The target is a DUF2255 family protein from Bacteroidota, possibly a single domain of it.

Target sequence: MNFPEEFYAHLATHNYTEIKGGTERDNFLEIWVVSVNNRVFARSWNKSARSWFTAFLEKGVGQLKYGEKVINVKGEKLDATAPIQKQINQAYLKRYNQKENIFYSEGITQPEYLDYTIEFFFGQVSQT

The starting design is a 63-residue minibinder: MTAEEIKEKFGLTEEQFREAERFVRRELRKKSYKLSRFIAFFARHGIDPRAISAMLSYLDDND

Backbone model:
């Protein structure tokens, strides 16, 4: 199921999306999110070890926030060898190519971060 | 990673490491830290942005 069109518009026009992993009442964190062929991904900077990435590995669910809107998502770890990983790299480098961002785009597209990629899926209930 | 490993891998001076450590500790205490603040701080201080993940992990694991 596709995300709301306004979410894709948000990704195209805003650098930051907020994320909360699991169903606990932790505060939102600010991250980069990219899309490839309407599929939605983010990579963890590994420094968020208490973090949204680990929470998605354990719970499988969480929330994304953009502007005033909060959406429920499922998150699954993407295999480091998945062919789409190359397109995810390009999405980061193309979307975050501004002078102030390019070093971070180059950082998050290093090979080690292939193992820290989550794919998000819209419309899933967090309670199962 | 240890502090020494982080400084060596990312080319941080002792001063840069101490400044980054103080900044990251402060942000972690807020529990609602934002990537935009980390990018701005590291860029302003000329610190390799790839060190953000290592600094967060180092301090998150030790706090």
């Amino acid at each position: 199921m596709n995300f709301p069109e306004e979410f894709y518009a948000h990704l195209a026009t805003h650098n930051y999306t907020e994320i909360k992993g699991g169903t606990e009442r932790d505060n939102f964190l600010e991250i980069w999110v990219v899309s490839v062929n309407n599929r939605v991904f983010a990579r963890s900077w590994n420094k968020s070890a208490r973090s949204w990435f680990t929470a998605f590995l354990e719970k499988g669910v969480g929330q994304l926030k953009y502007g005033e809107k909060v959406i429920n998502v499922k998150g699954e770890k993407l295999d480091a060898t998945a062919p789409i990983q190359k397109q995810i790299n390009q999405a980061y480098l193309k979307r975050y190519n501004q002078k102030e961002n390019i070093f971070y785009s180059e950082g998050i597209t290093q090979p080690e971060y292939l193992d820290y990629t989550i794919e998000f899926f819209f419309g899933q209930v967090s309670q199962t | 990673m240890t502090a020494e490993e982080i400084k060596e891998k990312f080319g941080l001076t002792e001063e840069q490491f101490r400044e980054a450590e103080r900044f990251v500790r402060r942000e972690l205490r807020k529990k609602s830290y934002k990537l935009s603040r980390f990018i701005a701080f590291f860029a302003r201080h000329g610190i390799d942005p790839r060190a953000i993940s290592a600094m967060l992990s180092y301090l998150d694991d030790n706090d």

The site of interest on the target takes in a strand at L29–I31, a loop spanning W45–S51, and nearby helical residues such as F103, Y104 and Y113. Every structure and binding outcome here is computed, not measured. Swaps always refer to the binder, and each trial is made from, and compared with, the best design so far.

Problem: Is K34→I/L56→R predicted to weaken or strengthen binding?

Solution: Weaken it. The swaps put a branched hydrophobic side chain in a binder loop and a positive charge in helix 4. Neither design can be placed reliably on the target, so contacts cannot explain the drop. The starting design stays.

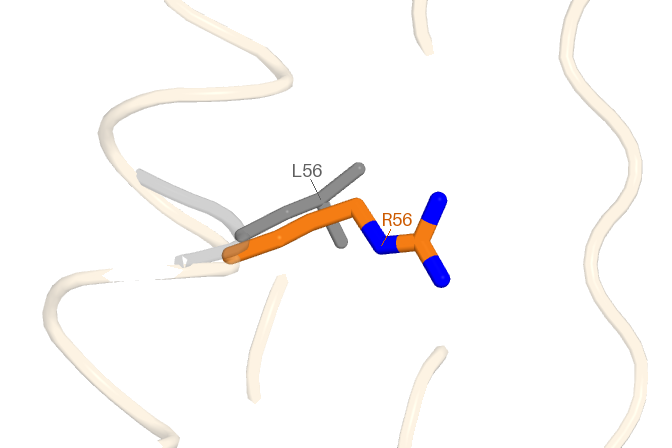
L56→R with the old binder laid onto the new pose, the old side chain gray and the new orange; target residues, blue in close-ups, are too distant to draw here. In every panel, a dashed line is a polar contact in that particular model; a bond that most other predictions lack is treated as absent in the text.

Problem: Weaker or stronger in the model: the binder with M55→E/L56→W?

Solution: Neither; it fares about the same. With an acid and a large aromatic ring in helix 4, the binder still has no dependable placement to interpret. Neither swap is kept.

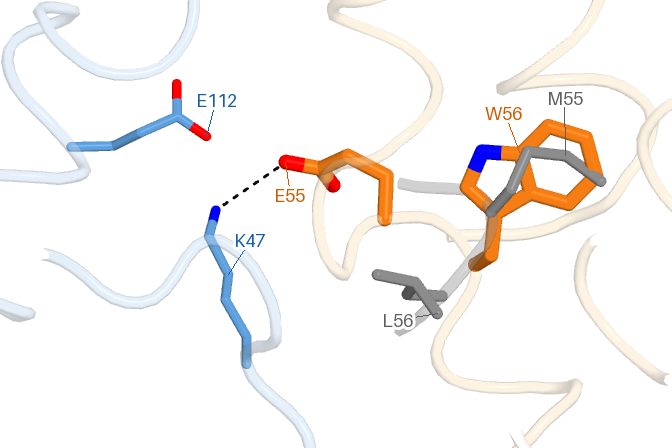
M55→E/L56→W near target K47 and E112, with the old binder laid onto the new pose.

Problem: Does R50→Y/S57→T reduce predicted binding?

Solution: No, it increases it greatly, and a well-defined complex appears. In binder helix 4, Y50 rests against target F103 and G107 and hydrogen-bonds to E106. Binder T57 lies against target K47 and hydrogen-bonds to its backbone. A flat ring plausibly suits the surface left open by glycine, while threonine offers both a hydroxyl and a methyl group. Their contributions cannot be separated here, and both are carried forward.

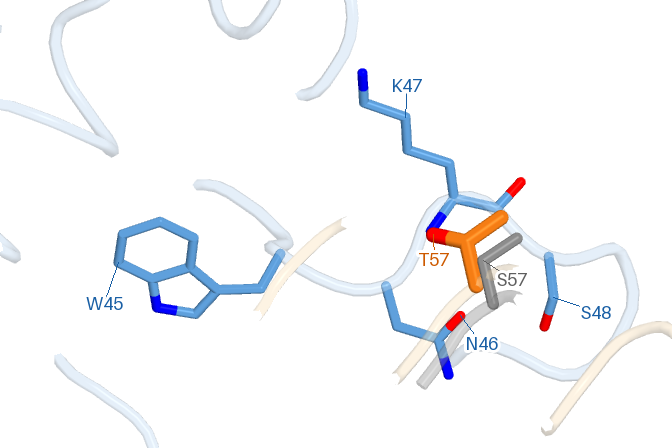
S57→T beside target W45, N46, K47 and S48.

Problem: Could you tell me whether I39→K/S53→I improves predicted affinity?

Solution: No, it drops sharply, and the placement becomes uncertain. Binder I39, in helix 3, sits against target W32 and Y104, a greasy setting that probably suits lysine poorly. Binder S53, in helix 4, hydrogen-bonds to target Y113 and the W45 backbone, which isoleucine's side chain cannot do. The pair is discarded.

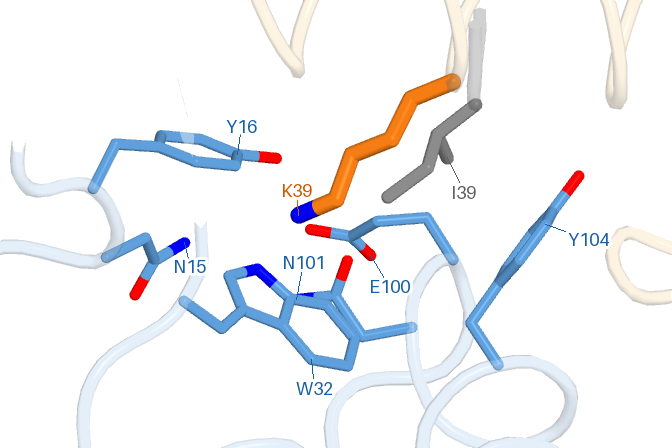
I39→K laid onto the earlier pose, near target Y16, W32 and Y104.

Problem: Does I39→R/D61→V weaken or strengthen modelled binding?

Solution: It weakens it greatly, leaving no trustworthy arrangement. Arginine brings charge to where binder I39 meets the target's aromatic rings, a likely liability. Valine also replaces D61, which touches target S48 from helix 4, so the cost may be shared. Neither is kept.

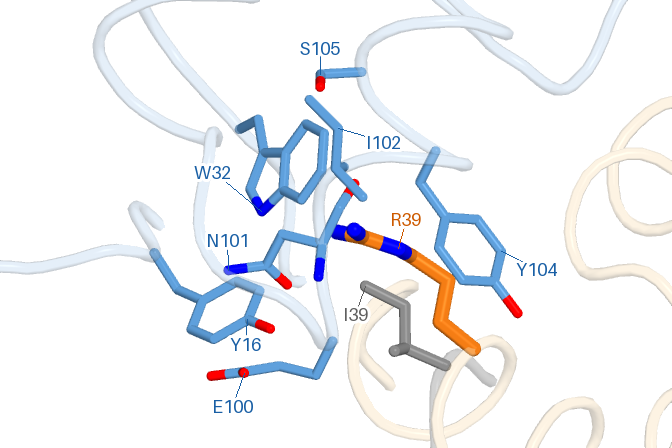
I39→R laid onto the earlier pose, near target W32, E100 and Y104.

Problem: Is predicted binding weaker or stronger with A43→N/I52→L?

Solution: Stronger. Binder A43, in helix 3, only grazes target Y104, whereas N43 lies against it and hydrogen-bonds to both Y104 and the target's E100 backbone. In helix 4, L52 keeps isoleucine's contacts with target W45 and Y104. Binder L35 also gains contact with W45, and binder F42 with Y104. The amide's new bonds are a plausible cause, though leucine's shape may help too. Both swaps join the best design so far.

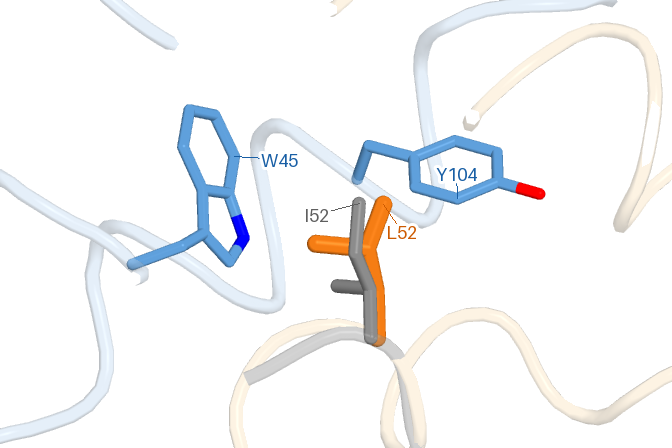
I52→L beside target W45 and Y104.

Problem: Does Y33→L/S53→W reduce computed binding?

Solution: Yes, severely, and the model no longer settles on a complex. Binder loop residue Y33 touches target L29 and pairs backbone to backbone with E30, roles leucine could in principle fill. Tryptophan seems the likelier problem, since it puts a bulky ring where the small binder S53 nestles against target W45 and Y113. Both are dropped.

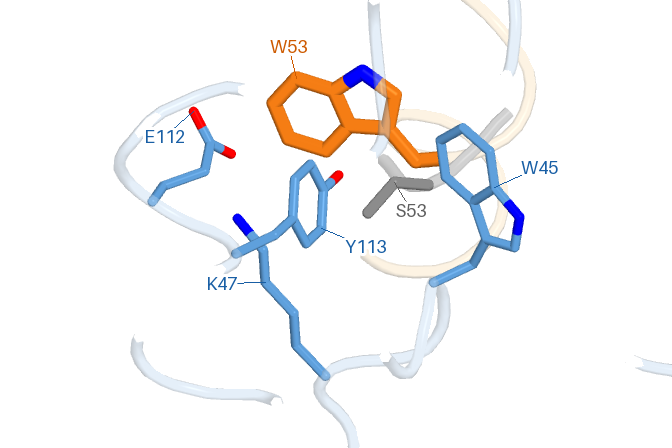
S53→W among target W45, K47, E112 and Y113.

Problem: Can K34→Y/S36→Y be expected to improve affinity?

Solution: No, predicted affinity falls steeply, with no reliable placement. Binder K34 leans on target E30 from the loop, while S36, in helix 3, touches target Y16 and hydrogen-bonds to E30 through both side chain and backbone. A tyrosine at 36 probably cannot reproduce that close fit. The swaps are rejected.

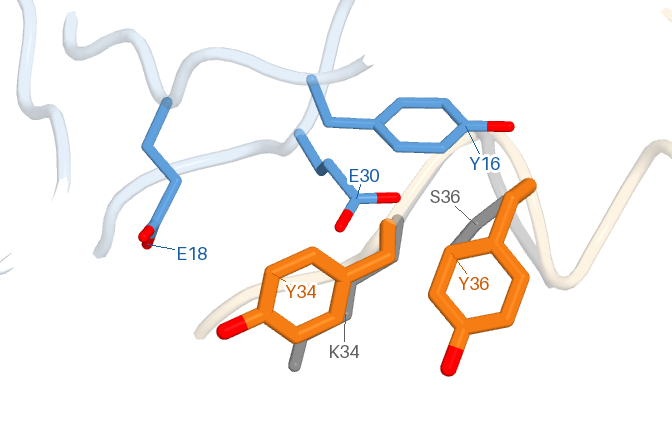
K34→Y/S36→Y laid onto the earlier pose, near target Y16, E18 and E30.

Problem: Does Y33→H/D60→E weaken or strengthen predicted binding?

Solution: It weakens it greatly. Binder H33 keeps tyrosine's contacts with target L29 and E30. In helix 4, D60 hydrogen-bonds to target N46 and S48; E60 loses the S48 bond and the packing against N46, though its backbone gains a bond to target R50. The shorter acid may fit this loop better, but such modest changes only partly explain the loss. Neither swap stays.

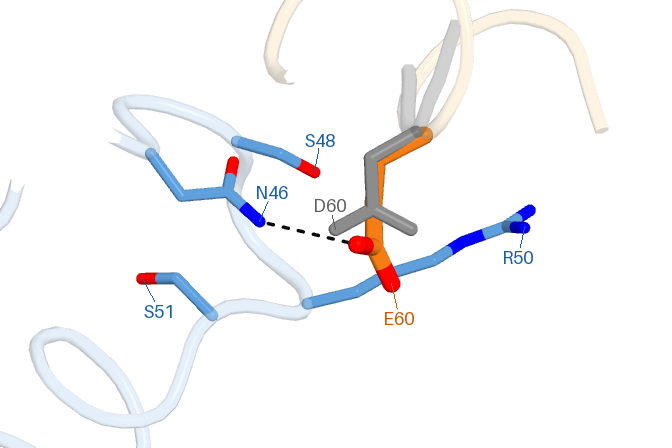
D60→E beside target N46, S48, R50 and S51.

Problem: Weaker or stronger, as computed: the binder with Y50→R/L52→I?

Solution: Much weaker. Both swaps restore starting residues. Binder R50 still touches target G107 but loses E106, and binder I52 keeps target Y104 but loses W45. Isoleucine reaches W45 in an earlier design, so that loss seems to depend on its surroundings. The binder keeps Y50 and L52.

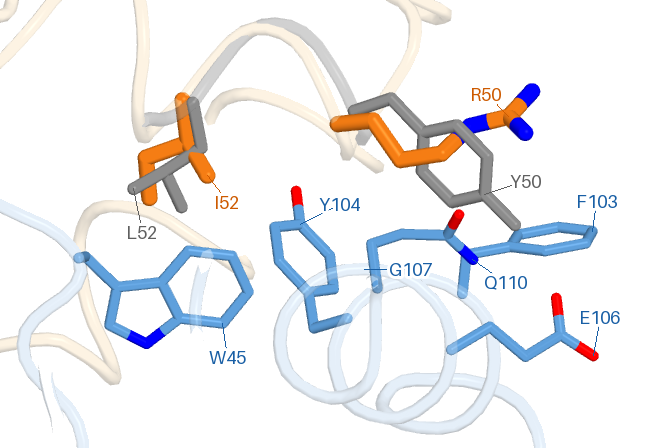
Y50→R/L52→I near target W45, Y104, E106 and G107.

Problem: Does Y50→S/T57→Q reduce modelled binding?

Solution: Yes, by a wide margin, and the binder's position becomes unclear. Serine is probably too small to cover target E106 and G107 as tyrosine does. Glutamine may be too long to copy the hydrogen bonds that binder T57 now makes to the target backbone at W45 and K47. Both are set aside.

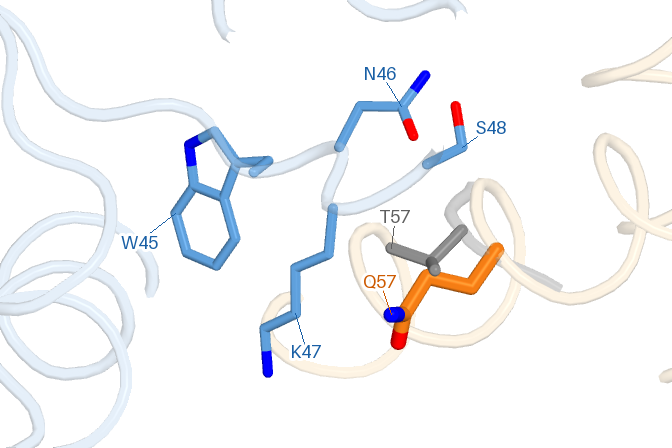
T57→Q beside target W45, N46, K47 and S48.

Problem: Could you say whether K34→N/L35→N improves computed affinity?

Solution: No, it drops heavily, and no dependable complex remains. Binder L35, in helix 3, fits among target Y16, I31, W32 and W45 while its backbone bonds to E30. A polar amide is probably a poor filling for this hydrophobic pocket, though replacing binder K34 may also cost something. The pair is discarded.

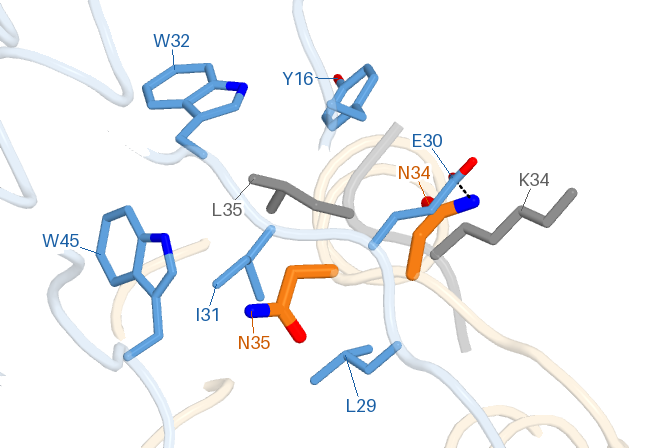
K34→N/L35→N among target Y16, E30, I31, W32 and W45.

Problem: Is K34→Y/L35→F expected to weaken or strengthen binding?

Solution: Weaken it greatly. Binder F35 keeps target Y16, W45 and the backbone bonds to E30 but loses I31 and W32, while binder Y34 adds target E18. Elsewhere the binder gains contacts with target N27, S48 and A49, but its F42 leaves target Y104 and its Y50 leaves E106. The rigid ring may fit the pocket less well than leucine and shift the binder. Neither swap is kept.

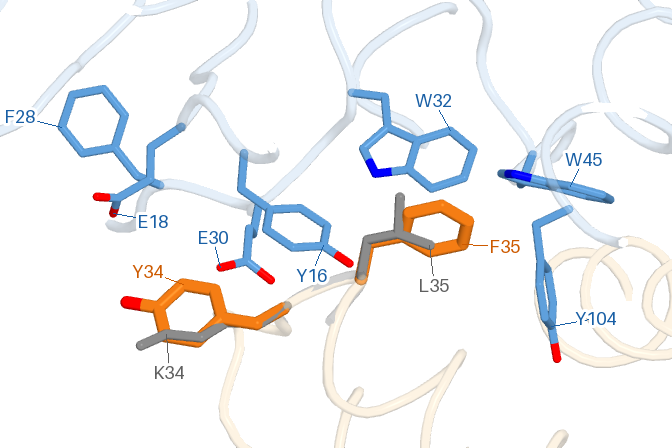
K34→Y/L35→F near target Y16, E18, E30, W32 and W45.

Problem: Is modelled binding weaker or stronger with K34→R/L35→P?

Solution: Far weaker, with no settled placement. Arginine preserves the loop's charge, but proline lacks a backbone NH and leucine's reach. It could therefore disrupt both the bonding to target E30 and the filling of the neighbouring pocket. Both swaps are dropped.

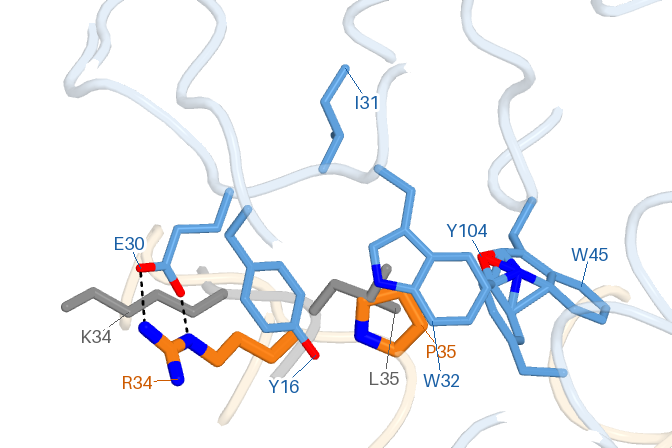
K34→R/L35→P near target Y16, E30, I31, W32 and W45.

Problem: Does S32→N/P49→V reduce predicted binding?

Solution: Yes, greatly, although the swapped residues' own contacts do not show why. Binder N32, in the loop, still touches target N27, and V49, in helix 4, still meets target F103 and Y104. Elsewhere, hydrogen bonds to target N46 and A49 appear, while binder F42, Y50 and D60 lose packing against target Y104, E106 and N46, respectively. Proline may help position helix 4. The swaps are not retained.

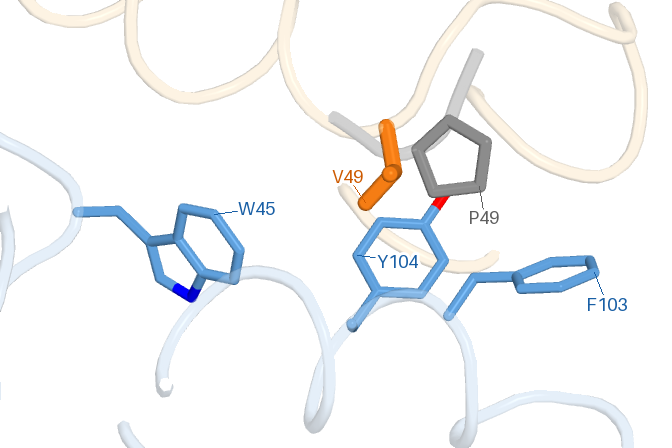
P49→V beside target W45, F103 and Y104.

Problem: Would Y50→F/L56→G improve affinity in the model?

Solution: No, it falls sharply, and the complex becomes uncertain. Phenylalanine removes the hydroxyl from the binder ring beside target E106 and G107. Glycine removes the side chain touching target N46 and may loosen helix 4, so the hydroxyl's importance remains unresolved. Both are rejected.

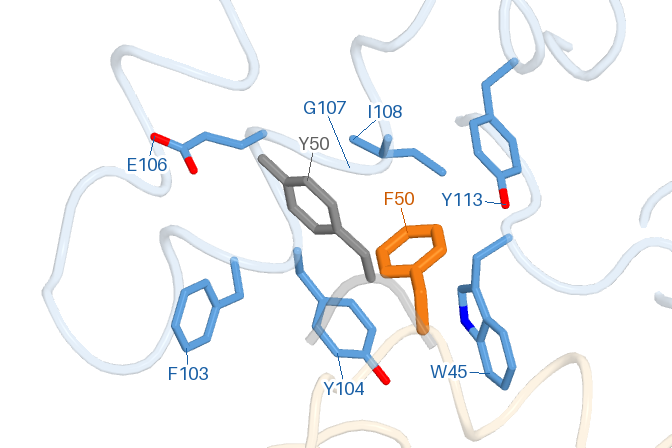
Y50→F near target F103, Y104, E106 and G107.

Problem: Does L56→I/T57→S weaken or strengthen computed binding?

Solution: It weakens it. Binder I56 still touches target N46. Binder S57 keeps the hydrogen bonds to the target backbone at W45 and K47 but no longer packs against K47, while binder Y50 gains target F103. The missing methyl group may matter, as may isoleucine's lower preference for helices. Neither swap is carried forward.

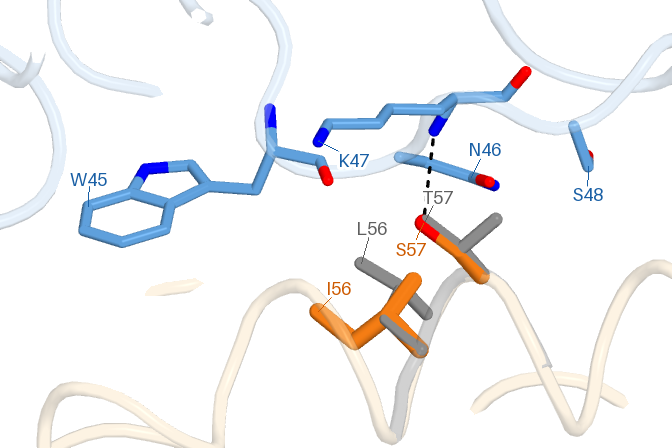
L56→I/T57→S beside target W45, N46, K47 and S48.

The best design overall carries A43→N/R50→Y/I52→L/S57→T and is predicted to bind far better than the start: MTAEEIKEKFGLTEEQFREAERFVRRELRKKSYKLSRFIAFFNRHGIDPYALSAMLTYLDDND

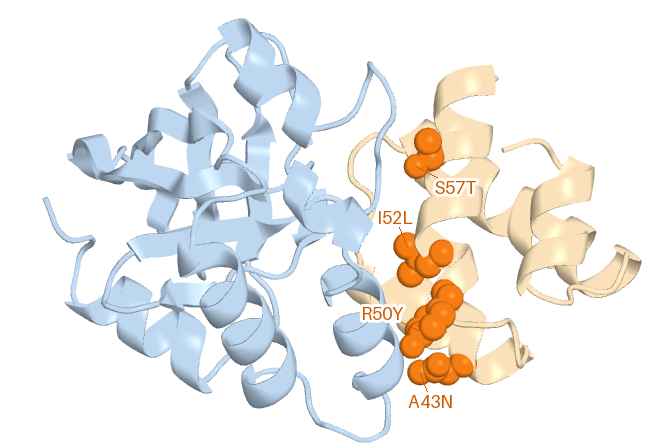
The whole final complex, with the target pale blue, the binder pale orange and the side chains that differ from the start as orange spheres.

The predictions favor a binder that covers the target's aromatic patch with moderately sized hydrophobic side chains: leucine at 35 among target Y16, I31, W32 and W45, and binder I39, P49 and L52 around target Y104. They also favor asparagine at 43, bonding to target Y104 and E100, and tyrosine at 50, lying over target E106 and G107.

Around this core, short polar side chains appear to fit best: binder S36 at target E30, S53 at target W45 and Y113, and T57 and D60 along the target's W45–R50 loop. The binder's backbone at 33 and 35 should stay free to pair with target E30.

Because every trial pairs two swaps, these single-position preferences are inferences. With that caution, the predictions argue against positive charge at 39, bulk at 36 or 53, longer side chains at 57 or 60, an amide, aromatic ring or proline at 35, and replacing binder P49 or Y50.